Q: What are the starting sequences, and how does the binder sit on its target?

The target, a group-specific protein from Bacillaceae: MKFYIASTFANKAAVQTLRDGLVRLGFTHTYDWTQNERALDAEALAAIGALERKAVSACEVFFMLLPAGKGSHIEFGMALAQKKRIILYAAEPIDPATAPTFYFDKDVEHVYGSLDACYRQLEKREGNLCH

The starting design, an 81-residue minibinder: GNSSRRKFSPEARAELYDLFEDFVADYAELRRQGVSEERLALFEDAFEEAARDILEEYGLDPDEDFEAAWDDFLEWRRRNS

A: All structures and binding effects here are computed predictions, not measurements. The binder's second and third helices lie against a largely helical site. Binder L19, L30, F43 and F47 cover a nonpolar stretch formed by target I74, G77, M78 and A81. Around it, acidic binder residues pair with target R53 and K70, while binder R39 reaches target D105 and D107.

Q: Binder D45, in helix 3, only grazes target F102. What does D45A do?

A: Computed binding is about the same, so the starting design remains the current lead. Alanine also just brushes F102, suggesting that this position contributes little.

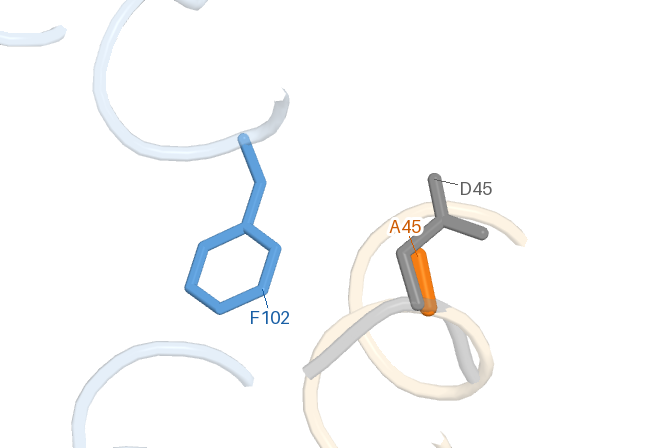
D45A beside target F102, with the old side chain gray, the new one orange and target residues blue. Dashes in these pictures mark polar contacts in a single prediction; some don't hold up in repeat predictions, and the text doesn't count them.

Q: Next door, A46 rests against target F102. How does A46V fare?

A: It is predicted to strengthen binding and becomes the current lead. Valine reaches target H73 and G77 as well as F102, probably filling space left open by glycine's lack of a side chain. The gain comes even though binder E15, L42 and E49 lose contacts with target K70, L80 and H73, respectively.

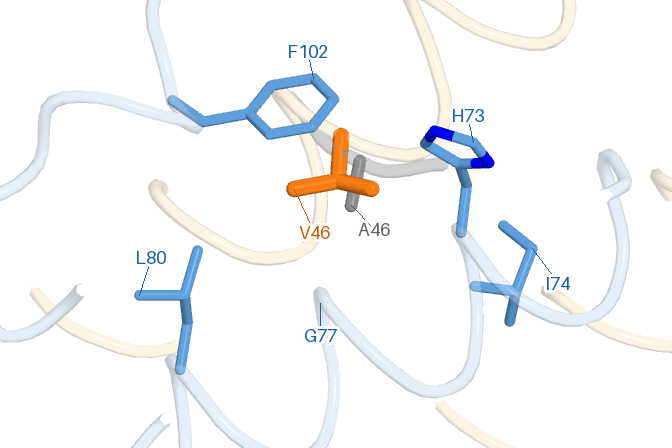
A46V with target H73, I74, G77, L80 and F102.

Q: With V46 nestled among target H73, G77 and F102, what about V46H?

A: The calculation strongly disfavors it, and no reliable binding arrangement emerges. The histidine ring is probably too large and polar for that space.

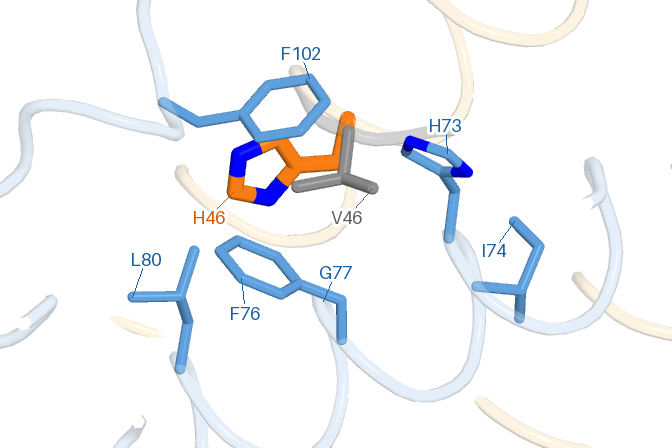
V46H overlaid on the earlier design's pose, with target H73, I74, F76, G77, L80 and F102.

Q: F43, also in helix 3, lies across target I74, G77 and M78. What happens with F43I?

A: Computed binding goes down, and the binder's placement becomes uncertain. Isoleucine is nonpolar too, but its shorter, branched shape probably cannot cover this surface as a flat ring does.

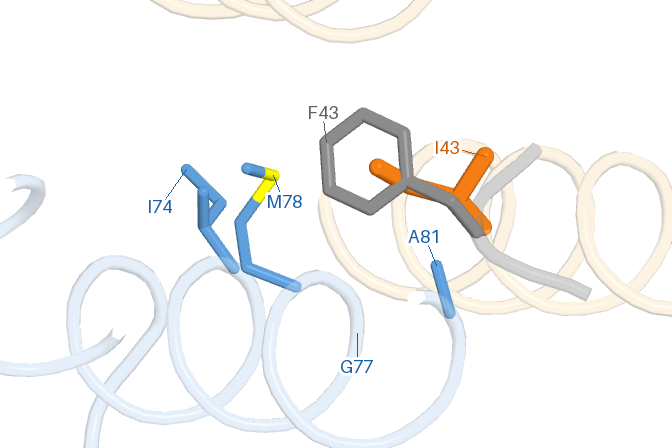
F43I with target I74, G77, M78 and A81.

Q: In helix 2, A25 touches target R53. Does A25S matter?

A: Predicted binding hardly moves. Serine keeps no consistent contact with the target, so alanine's touch on R53 seems to be worth little.

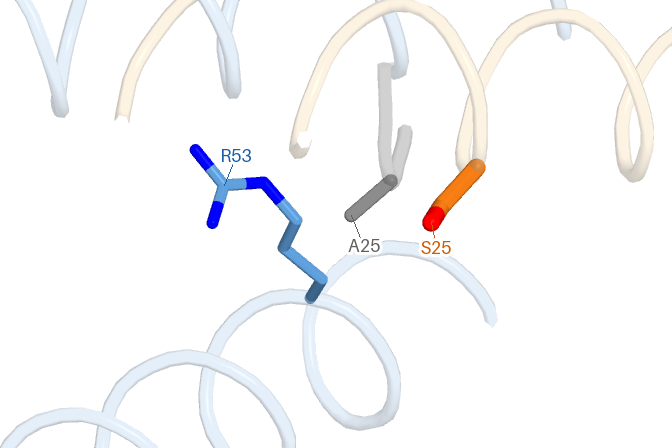
A25S beside target R53.

Q: And A25Y, which sets a large ring where that alanine meets target R53?

A: The calculation has no clear preference, and A25 stays. Tyrosine lies against R53; the position seems exposed enough to accept bulk without profiting from it.

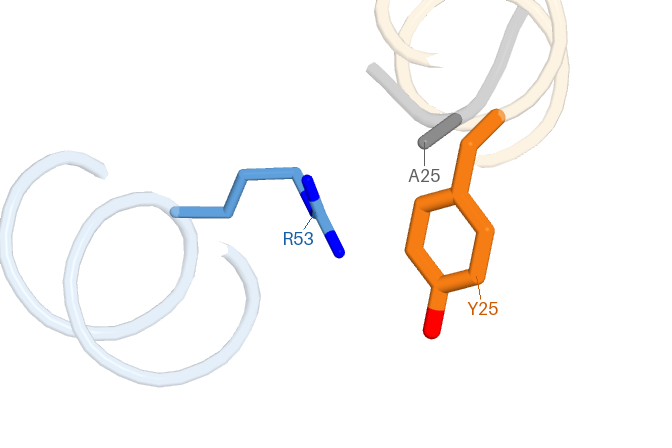
A25Y beside target R53.

Q: What if V46E brings a charge to valine's spot among target H73, G77 and F102?

A: That variant is far less likely to bind, by the model, and has no dependable pose. Glutamate probably crowds the site and buries a charge that would be better solvated in water.

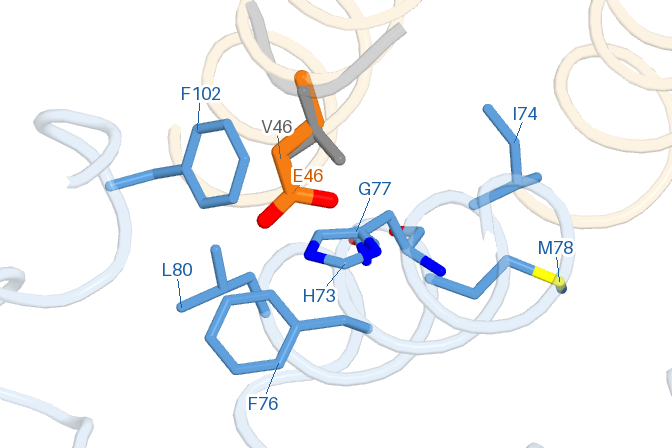
V46E overlaid on the earlier design's pose, with target H73, I74, F76, G77, M78, L80 and F102.

Q: F47, in helix 3, leans on target I74. What comes of F47V?

A: Computed binding is essentially unchanged, and F47 is kept. Valine scarcely reaches I74, so this ring appears more dispensable than that of binder F43.

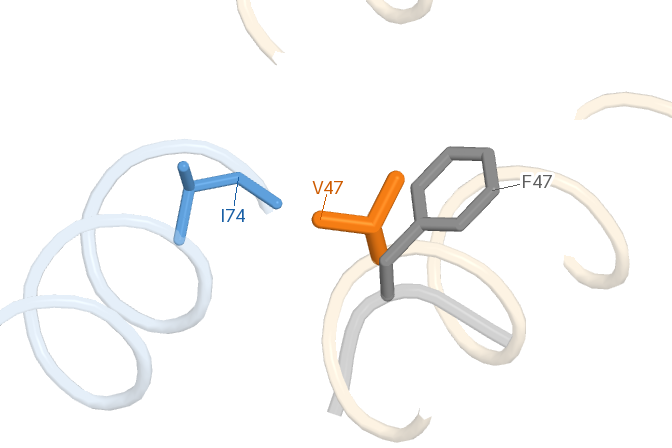
F47V beside target I74.

Q: R39, in helix 3, hydrogen-bonds to the backbone of target L80, lies against A81 and K83, and pairs with D107 near the like-charged K106. What does R39K do?

A: It is predicted to weaken binding sharply, leaving no trustworthy pose. Lysine keeps the charge, so what is missing is probably arginine's reach and its flat guanidinium group, which offers several hydrogen-bond donors.

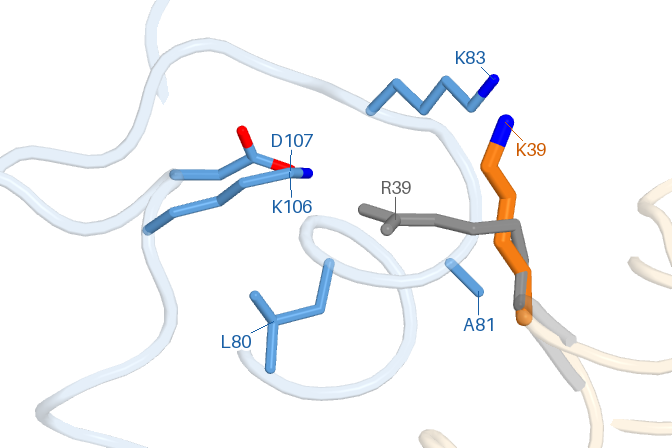
R39K overlaid on the earlier design's pose, with target L80, A81, K83, K106 and D107.

Q: Farther along helix 3, I54 touches target K70. How about I54L?

A: The calculation favors it, and the current lead now carries A46V+I54L. Leucine touches the same lysine, so the contacts don't explain the gain. Its greater preference for helices may help.

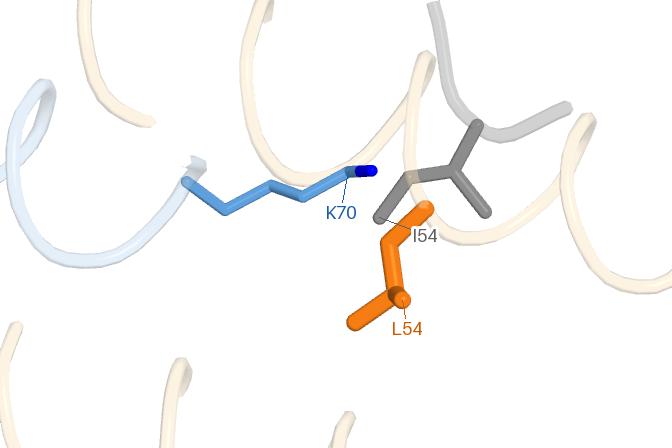
I54L beside target K70.

Q: V46 still meets target H73, G77 and F102. What is the effect of V46S?

A: Computed binding goes down. Serine hydrogen-bonds to the H73 backbone and still touches F102, but loses G77. Neighboring contacts shift, with binder A50 gaining target I74 and binder F43 losing it. A hydrogen bond apparently cannot make up for valine's nonpolar filling.

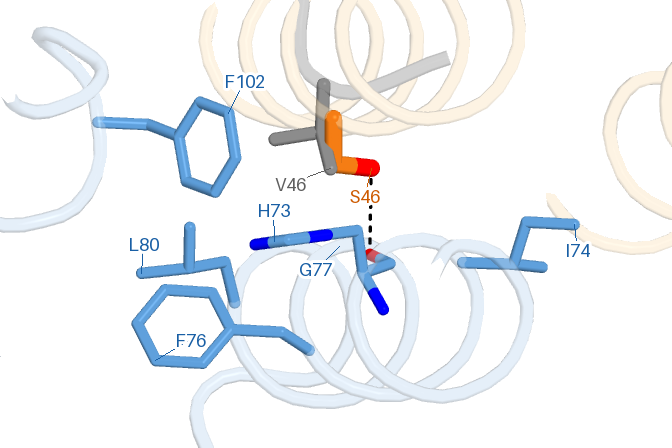
V46S with target H73, I74, F76, G77, L80 and F102.

Q: What does R39I do, given arginine's links to target L80, A81, K83 and D107?

A: Predicted binding falls steeply, and the model cannot place the binder with confidence. Isoleucine's short, nonpolar side chain can form neither the hydrogen bond nor the salt bridge, which may explain the drop.

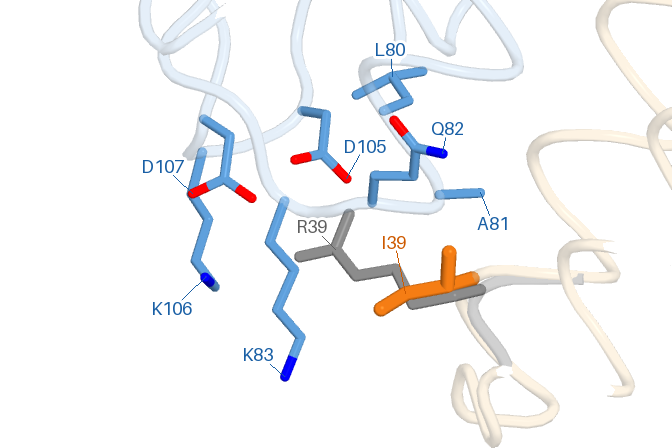
R39I overlaid on the earlier design's pose, with target L80, A81, Q82, K83, D105, K106 and D107.

Q: D26, in helix 2, presses against target R53 and M78 and forms a salt bridge with that arginine. What about D26Q?

A: This replacement is disfavored by the calculation. Glutamine still touches both residues but gives up the salt bridge. It probably leaves a bulky polar group beside the methionine with no charge pairing to compensate.

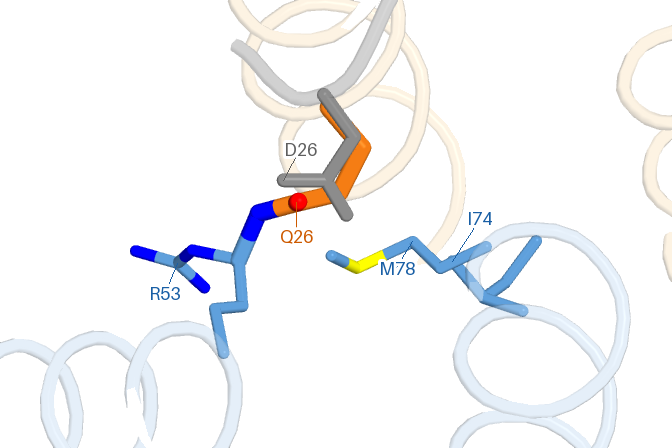
D26Q with target R53, I74 and M78.

Q: Binder E57, in helix 3, forms a salt bridge with target K70. How does E57P turn out?

A: The variant is less likely to bind, by the model. Proline makes no lasting target contact, and binder A50 also loses touch with K70. The missing charge pair and proline's tendency to disrupt helices could both contribute.

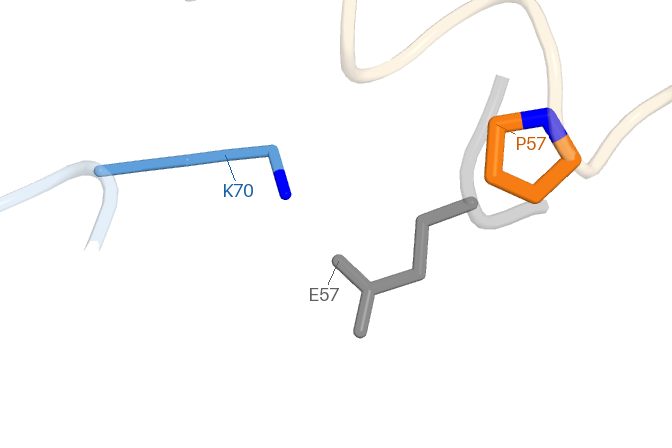
E57P beside target K70.

Q: And R39L, in place of the arginine that contacts target L80, A81, K83 and D107?

A: It is strongly disfavored by the calculation, with no convincing pose. Leucine suits helices better than isoleucine does, yet both fare badly, which points to a need for arginine's polar tip.

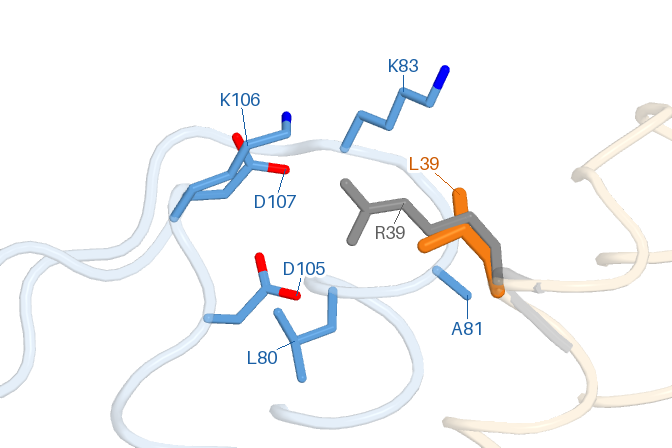
R39L overlaid on the earlier design's pose, with target L80, A81, K83, D105, K106 and D107.

Q: D26 lies against target M78 and pairs with R53. What does D26A give?

A: Computed binding goes up by a large margin, and D26A joins the current lead. Alanine touches only M78. Binder D22 gains contact with target I74, and binder E49 hydrogen-bonds to target T101, including its backbone. Meanwhile, binder V46 loses target H73, and binder R39 leaves both target D107 and the like-charged K106.

Glutamine also gave up the R53 salt bridge, so the benefit likely comes from a small nonpolar side chain letting the binder settle better against M78.

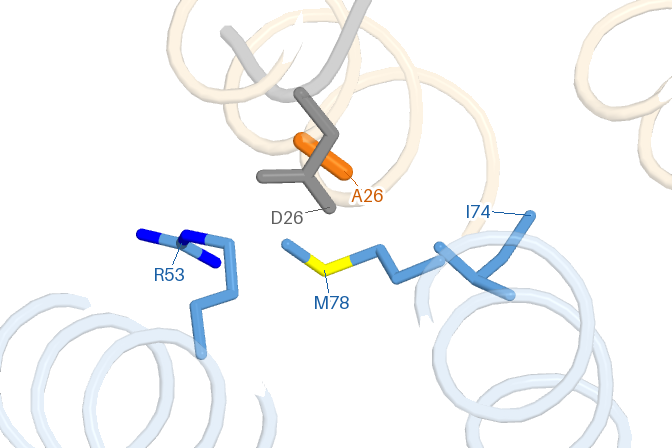
D26A with target R53, I74 and M78.

Q: R39 now hydrogen-bonds to the target L80 backbone and rests on A81 and K83. What does R39K do in this setting?

A: It is predicted to weaken binding, though less severely than before. Lysine keeps the contacts with A81 and K83 but loses the backbone hydrogen bond, and binder E49 no longer nestles against target T101. With the D107 salt bridge already absent, that backbone bond looks like an important part of arginine's value.

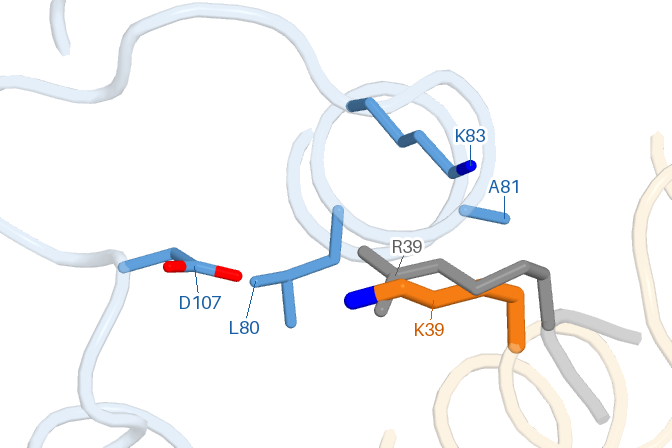
R39K with target L80, A81, K83 and D107.

Q: D22, in helix 2, pairs with target R53 and touches I74. What about the longer acid in D22E?

A: The model finds it about as likely to bind, and D22 stays. Glutamate keeps the I74 contact without the salt bridge, suggesting that this charge pair adds little.

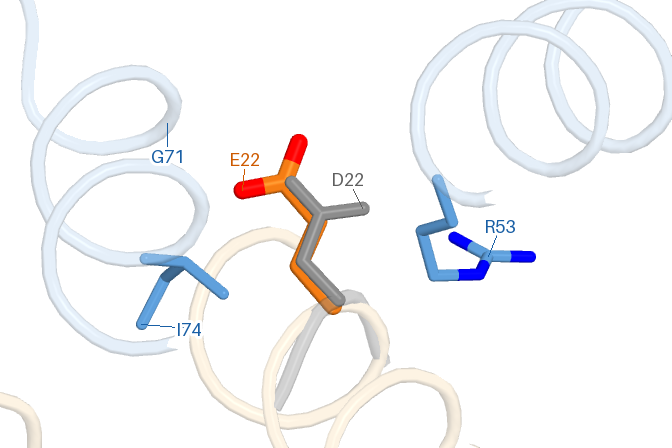
D22E with target R53, G71 and I74.

Q: V24, also in helix 2, has no regular contact with the target. What does V24L change?

A: Computed binding stays roughly level, so the replacement is not kept. Leucine likewise stays clear of the target, as expected for a position outside the interface.

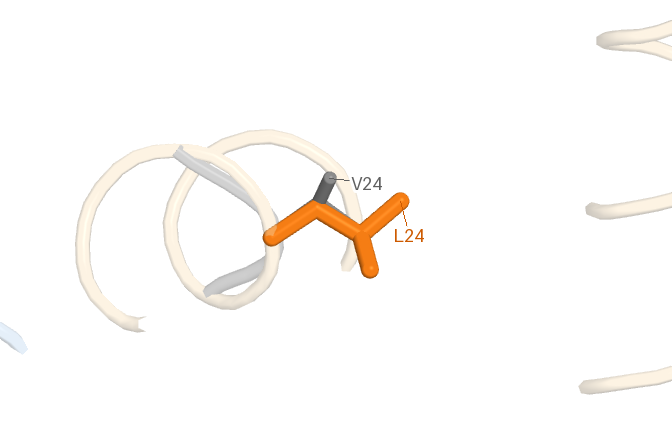
V24L, with no target residue close enough to be drawn.

Q: Which design comes out best overall?

A: The one carrying D26A+A46V+I54L. It is predicted to bind far more strongly than the starting design, and its interface is modelled with confidence.

Its sequence is: GNSSRRKFSPEARAELYDLFEDFVAAYAELRRQGVSEERLALFEDVFEEAARDLLEEYGLDPDEDFEAAWDDFLEWRRRNS

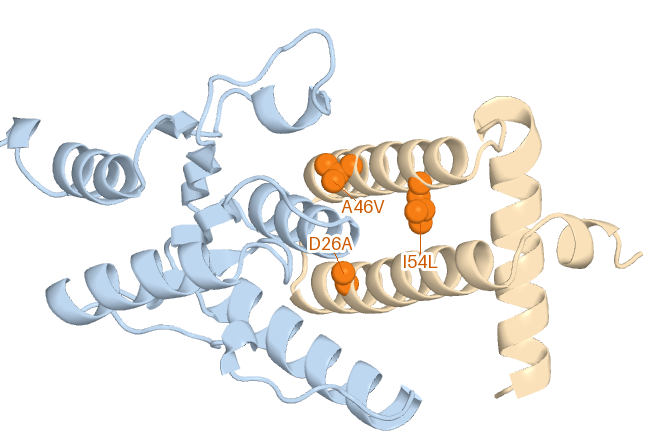
The final complex, with the target pale blue, the binder pale orange and side chains that differ from the start as orange spheres.

Q: What does this target want from a binder?

A: The predictions favor a closely fitted nonpolar core over target I74, G77, M78 and F102. On the binder, that means alanine at 26 against M78, phenylalanine at 43 across I74, G77 and M78, and valine at 46 between G77 and F102. Leucine is favored over isoleucine at 54, though it is not among the final interface contacts.

At the edges, the predictions favor arginine at binder position 39, hydrogen-bonding to the target L80 backbone, and glutamate over proline at 57, facing target K70. Binder L19, L30, Q33 and E49 also line the interface, but no variant tests them. Binder positions 22, 24, 25, 45 and 47 tolerate the replacements tried.

The calculation argues against polar or charged side chains at binder position 46, larger polar ones at 26, isoleucine at 43, and lysine or nonpolar substitutes at 39. Salt bridges to target R53 appear expendable where a small nonpolar residue fits better.